# Designing a nanobody against antibiotic biosynthesis monooxygenase

The target is antibiotic biosynthesis monooxygenase from Paraburkholderia: MVSLYVRFNLVPGRKDQFLPRINALIDAMSAEPDFVSAVLSEDAESPDVLVLFEVWNGTADQWLEVQPTRTYRAGYTNATNDLFDTKEVHFLTPICIKQRK

The starting nanobody, numbered sequentially along its chain: QVQLVESGGGLVQAGDSLRVSCAGSGFKSTLQLMGWFRQAPGKEREFVASIYITGLAYYADSVRGRFTISRDNAESMMYLQMNSLKPEDTAVYYCAASDDLSGYSDDPEAYAYWGQGTQVTVSS

All structures and binding effects described here are computed predictions rather than measurements.

## The binder's three loops

Problem: The binder's Lys28 (CDR1) rests on the target's Thr86, and Leu56 (CDR2) on the target's Asp61 and Leu64. What does K28A/L56N do?

Solution: Computed binding goes down sharply, with no reliable pose. Both swaps remove nonpolar surface, so either could be responsible.

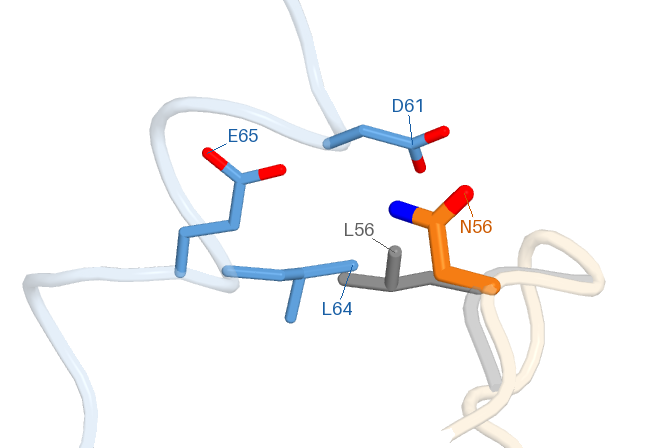
L56N overlaid on the earlier pose near Asp61, Leu64 and Glu65, with the old side chain gray, the new one orange and target residues blue. Each close-up shows one of several predicted models, with close polar atoms joined by dashes; the description keeps to bonds found in a majority of the models.

Problem: The binder's Leu101 (CDR3) touches the target's Trp63, Leu64 and Phe91. How does L56R/L101F fare, changing both leucines?

Solution: Computed binding drops steeply. Phe101 adds the target's Pro68 and Val89, while Arg56 forms salt bridges with Asp61 and Glu65 but leaves Leu64. Charge pairing may be a poor substitute for that packing.

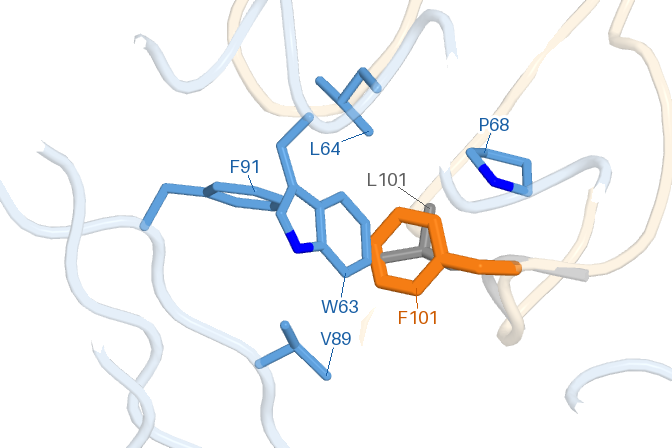
L101F with the target's Trp63, Leu64, Pro68, Val89 and Phe91.

Problem: The binder's Ser29 hydrogen-bonds to the target's Lys87 backbone, and Tyr58 grazes the target's Glu65. What follows from S29H/Y58K?

Solution: Computed binding goes down. His29 keeps the bond and adds the target's Phe84, Asp85 and Thr86, while Lys58 finds no lasting partner. The contacts do not explain the decline.

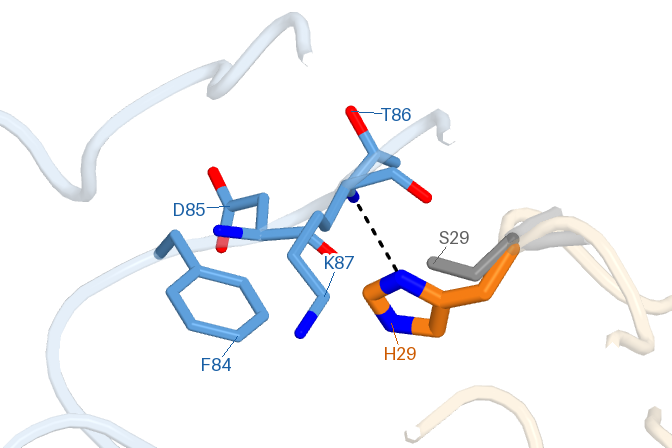
S29H beside target residues Phe84 through Lys87.

## CDR3 against the helices

Problem: The binder's Ser102 and Gly103 hydrogen-bond to the target's backbone at Ala74 and Pro68, respectively. What about S102M/G103F?

Solution: Computed binding falls far, and no dependable pose emerges. Glycine permits close backbone approach, which phenylalanine may obstruct.

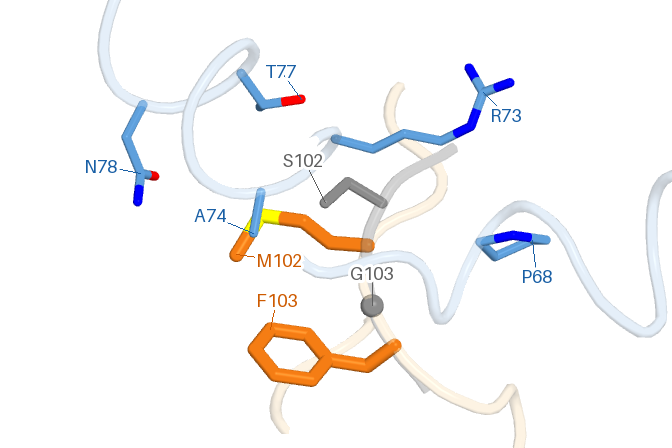
S102M/G103F near the target's Pro68, Arg73, Ala74 and Thr77.

Problem: L101A/Y104N replaces the leucine on the target's Trp63, Leu64 and Phe91, and a tyrosine on its Thr69. Which way does computed binding move?

Solution: It goes down a long way, leaving the pose uncertain. Alanine probably covers too little of that hydrophobic patch, though Asn104 may contribute.

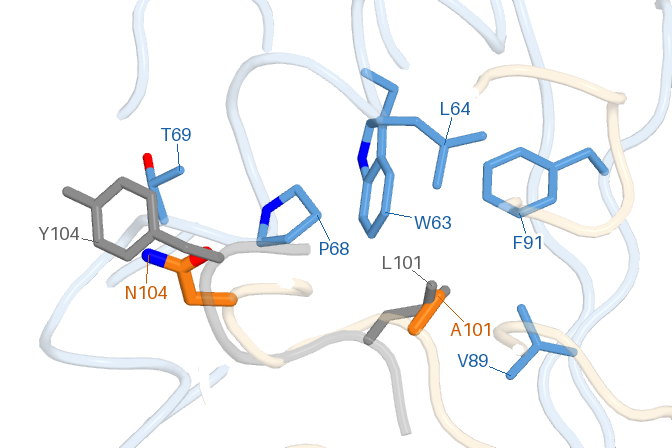
L101A/Y104N around the target's Trp63, Leu64, Thr69 and Phe91.

Problem: The binder's Ser29 and Ser102 bond to the target's backbone at Lys87 and Ala74, while Asp107 has no steady partner. What does S29N/S102V/D107Y bring?

Solution: Computed binding goes up, and this variant becomes the working design. Asn29 keeps its bond and touches the target's Thr86, Val102 packs against Arg73 and Ala74, and Tyr107 stays clear. Added packing may help, but no swap is isolated.

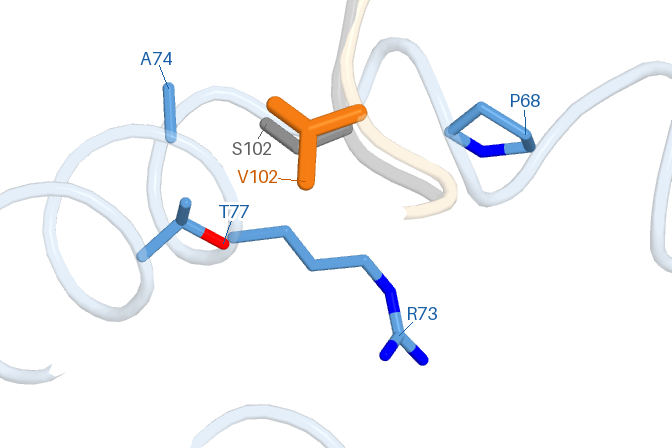
S102V with the target's Pro68, Arg73, Ala74 and Thr77.

Problem: The binder's Asp100 hydrogen-bonds to the target's Thr77 and forms a salt bridge with Lys87. Lys28 touches the target's Thr86, and Asp99 lacks steady contact. How does K28T/D99T/D100A compare?

Solution: A large fall in computed binding comes with no trustworthy pose. The missing salt bridge is a plausible cause.

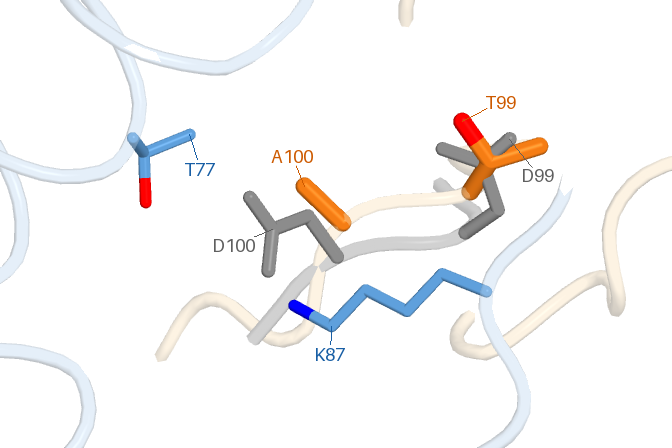
D99T/D100A near the target's Thr77 and Lys87.

Problem: Y52S/D100G/V102I replaces that same aspartate, a tyrosine on the target's Leu64, and the valine on its Arg73 and Ala74. What happens?

Solution: Computed binding goes down heavily, without a settled pose. Losing the acid or the aromatic ring could each account for it.

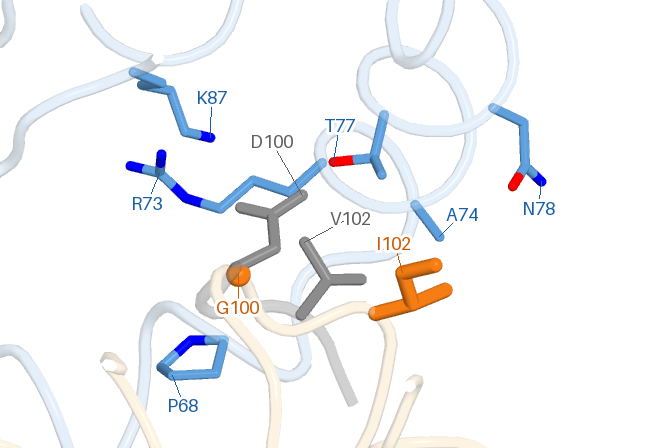
D100G/V102I overlaid on the earlier pose near the target's Ala74, Thr77 and Lys87.

Problem: D100A/L101F changes the binder's partner for Lys87 and enlarges the leucine on the target's hydrophobic patch. What is the net effect?

Solution: Computed binding plunges, and the pose is again unreliable. Removal of Asp100's charge, shared with the previous two variants, is the likeliest reason.

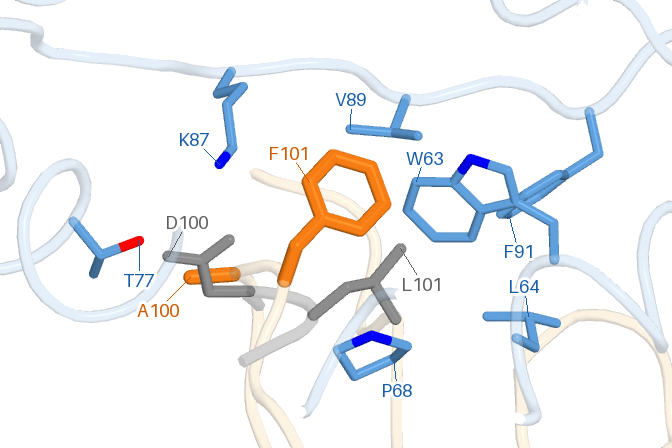
D100A/L101F overlaid on the earlier pose near the target's Trp63, Lys87 and Phe91.

## Around the target's Lys87, Val89 and Phe91

Problem: The binder's Gln32 (CDR1) hydrogen-bonds to the target's Val89 backbone, and Leu101 still meets Trp63, Leu64 and Phe91. What does Q32L/L101F do?

Solution: Computed binding rises, and both swaps join the working design. Leu32 packs on the target's Val89, Phe101 also reaches Pro68, and the binder's Thr30 now bonds to the Lys87 and Val89 backbones. Better hydrophobic cover and strand contact probably outweigh contacts lost at binder positions 54 and 102. Phenylalanine alone therefore seems unlikely to explain the earlier losses.

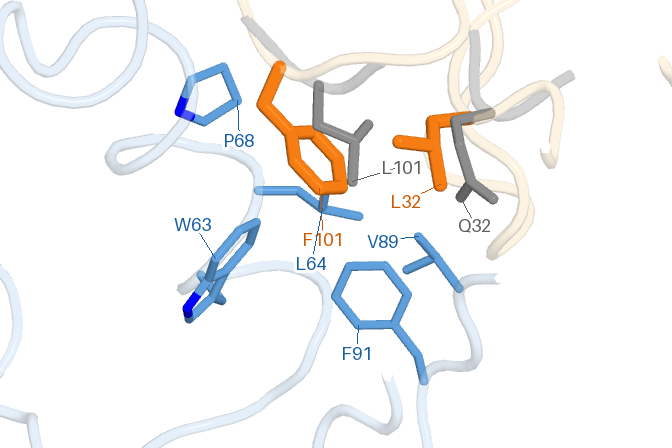
Q32L/L101F with the target's Trp63, Leu64, Pro68, Val89 and Phe91.

Problem: The binder's Leu31 makes no steady contact, and Asp99 now bonds through its backbone to the target's Lys87. How does L31I/D99T fare?

Solution: Computed binding goes up, so this becomes the working design. Thr99 retains the bond, and Ile31 stays off the target. The contacts offer no explanation, though loop shape might matter.

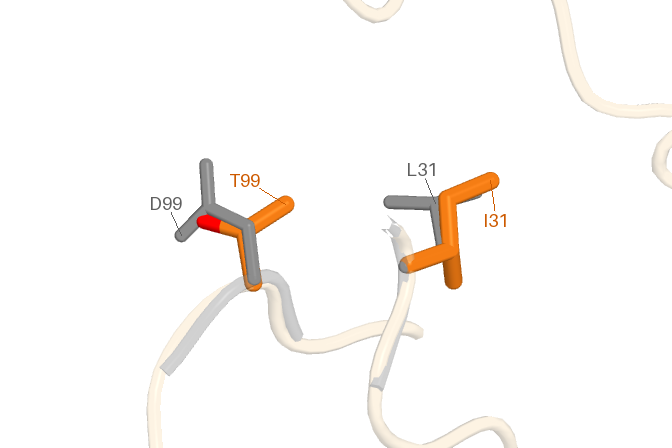
L31I/D99T, with no target residue near enough to draw.

Problem: The binder's Leu32 sits on the target's Val89, and Tyr52 on Leu64 and Pro68. What comes of L32M/Y52F?

Solution: Down goes computed binding. Met32 adds the target's Phe91 and Phe52 keeps its partners, but the binder's Thr99 and Asp100 release Lys87. A small shift may be disrupting that anchor.

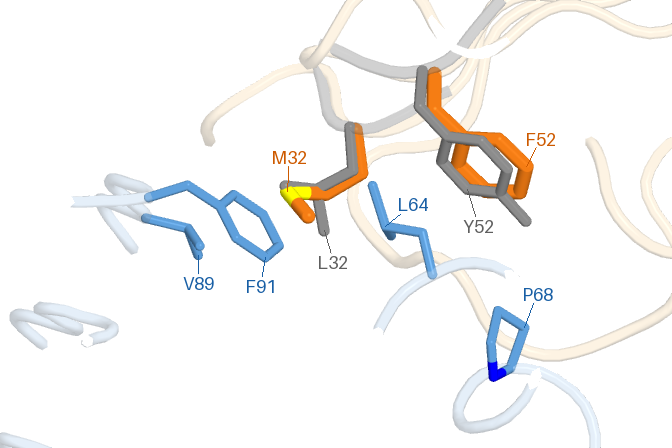
L32M/Y52F with the target's Leu64, Pro68, Val89 and Phe91.

Problem: L32M/L56A repeats the methionine swap and trims the leucine on the target's Asp61 and Leu64. What results?

Solution: Computed binding goes down sharply. Met32 again reaches the target's Phe91, the Lys87 salt bridge disappears, and Ala56 only brushes Asp61. Uncovering Leu64 probably deepens the loss.

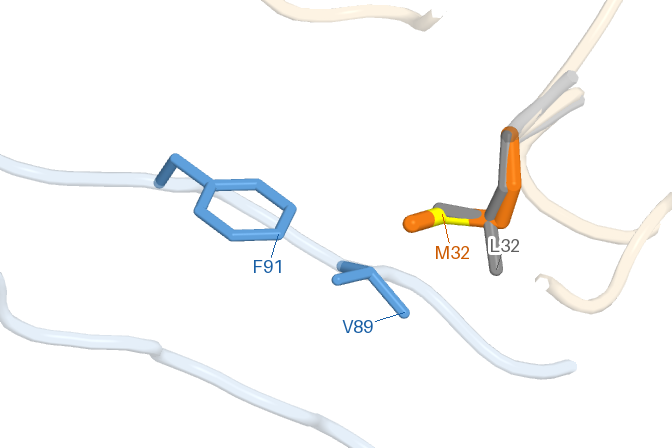
L32M beside the target's Val89 and Phe91.

Problem: The binder's Asn29 bonds to and packs against the target's Lys87, while Tyr52 covers Leu64 and Pro68. What does N29R/Y52I change?

Solution: Computed binding declines. Arg29 trades its Lys87 bond for bonds to the target's Asn81, Phe84 and Asp85, while Ile52 loses Pro68. Thinner packing may outweigh the new polar contacts.

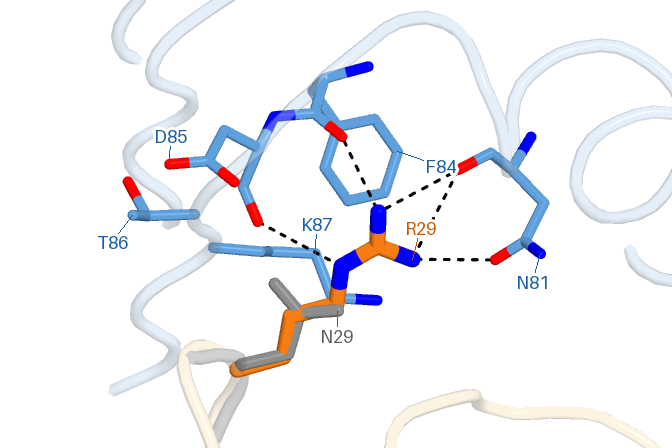
N29R with the target's Asn81, Phe84, Asp85 and Lys87.

## CDR3 between helix and strand

Problem: The binder's Phe101 spans the target's Trp63, Leu64, Pro68, Val89 and Phe91, and Tyr104 touches Thr69. How does F101L/Y104P compare?

Solution: Computed binding is about level, and the working design stays. Leu101 keeps only the target's Trp63 and Pro68, while Pro104 still meets Thr69. Either both positions tolerate change or the effects cancel.

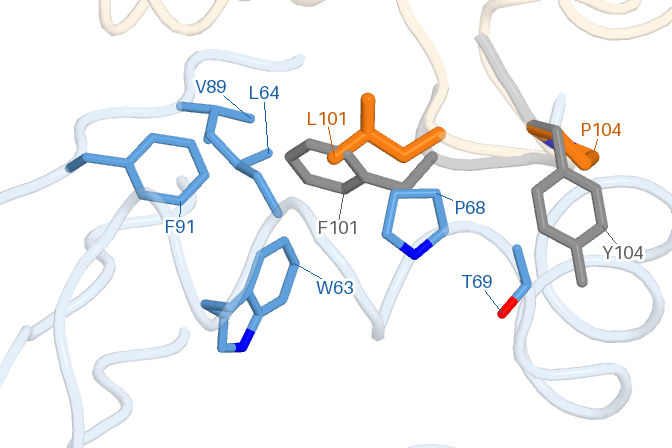
F101L/Y104P near the target's Trp63, Pro68, Thr69 and Phe91.

Problem: The binder's Asp100 touches the target's Thr77 and pairs with Lys87, and Val102 lies on Ala74 and Thr77. What about D100E/V102I?

Solution: Computed binding hardly moves, and neither swap is kept. Glu100 preserves both contacts, and Ile102 retains the target's Thr77. Charge seems to matter more than length at binder position 100.

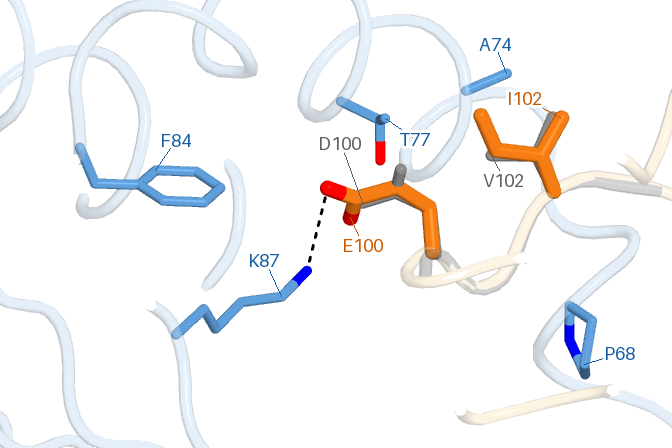
D100E/V102I with the target's Ala74, Thr77 and Lys87.

Problem: L32I/G103N alters the leucine on the target's Val89 and the glycine bonded to its Pro68 backbone. Where does computed binding go?

Solution: It goes far down. Ile32 still touches the target's Val89, but Asn103 bonds to the Thr69 backbone instead of Pro68. As with phenylalanine, a side chain here may displace the loop.

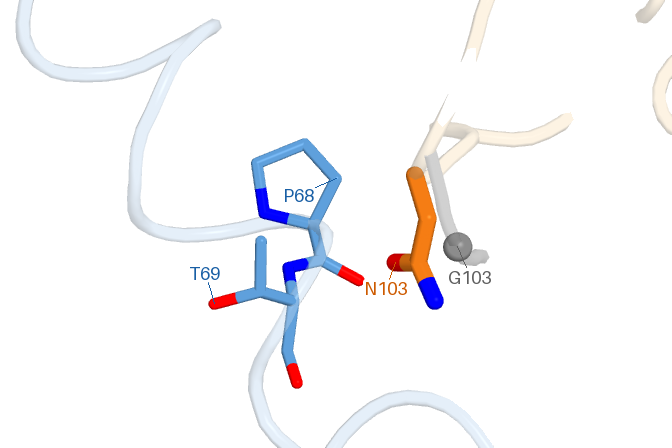
G103N beside the target's Pro68 and Thr69.

Problem: L32W/F101W/V102I enlarges the binder residues on the target's Val89, hydrophobic patch, and Ala74 and Thr77. What is the effect?

Solution: Computed binding drops substantially. Trp32 spreads onto the target's Leu64 and Phe91, Trp101 loses Val89 and Phe91, and Ile102 keeps only Thr77. The tryptophans probably compete for space.

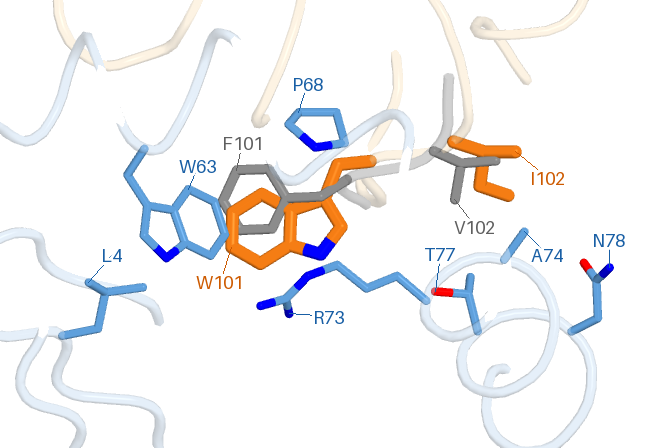
F101W/V102I near the target's Trp63, Pro68, Ala74 and Thr77.

## The whole interface

The best design carries S29N/L31I/Q32L/D99T/L101F/S102V/D107Y, with a confident predicted interface and computed binding far above the start: QVQLVESGGGLVQAGDSLRVSCAGSGFKNTILLMGWFRQAPGKEREFVASIYITGLAYYADSVRGRFTISRDNAESMMYLQMNSLKPEDTAVYYCAASTDFVGYSDYPEAYAYWGQGTQVTVSS

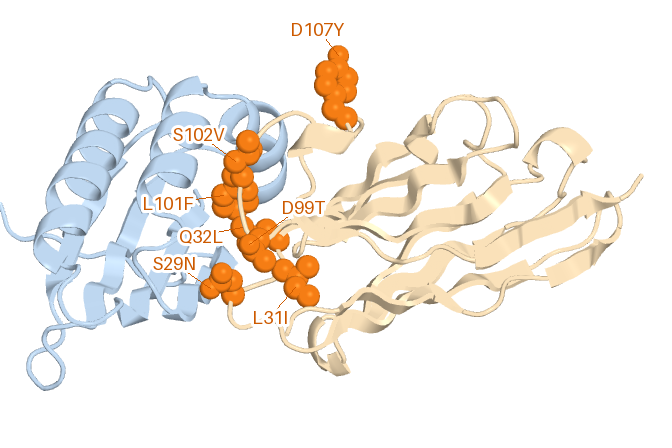
The final complex, target pale blue and binder pale orange, with changed side chains as orange spheres.

The predictions favor covering the target's Trp63, Leu64, Pro68, Val89 and Phe91 with hydrophobic side chains: leucine at binder positions 32 and 56, tyrosine at 52, and phenylalanine, or possibly leucine, at 101. They favor an acid at binder position 100 for the target's Lys87, with Asn29 and Thr30 bonding along the strand's backbone. Against the helices, they favor valine or isoleucine at binder position 102 and glycine at 103.

The changes to avoid, all inferred from combined swaps, are removing that acid, replacing Leu56 or Gly103, shrinking position 101 to alanine, and crowding the patch with tryptophans. Extra contacts alone do not ensure stronger predicted binding.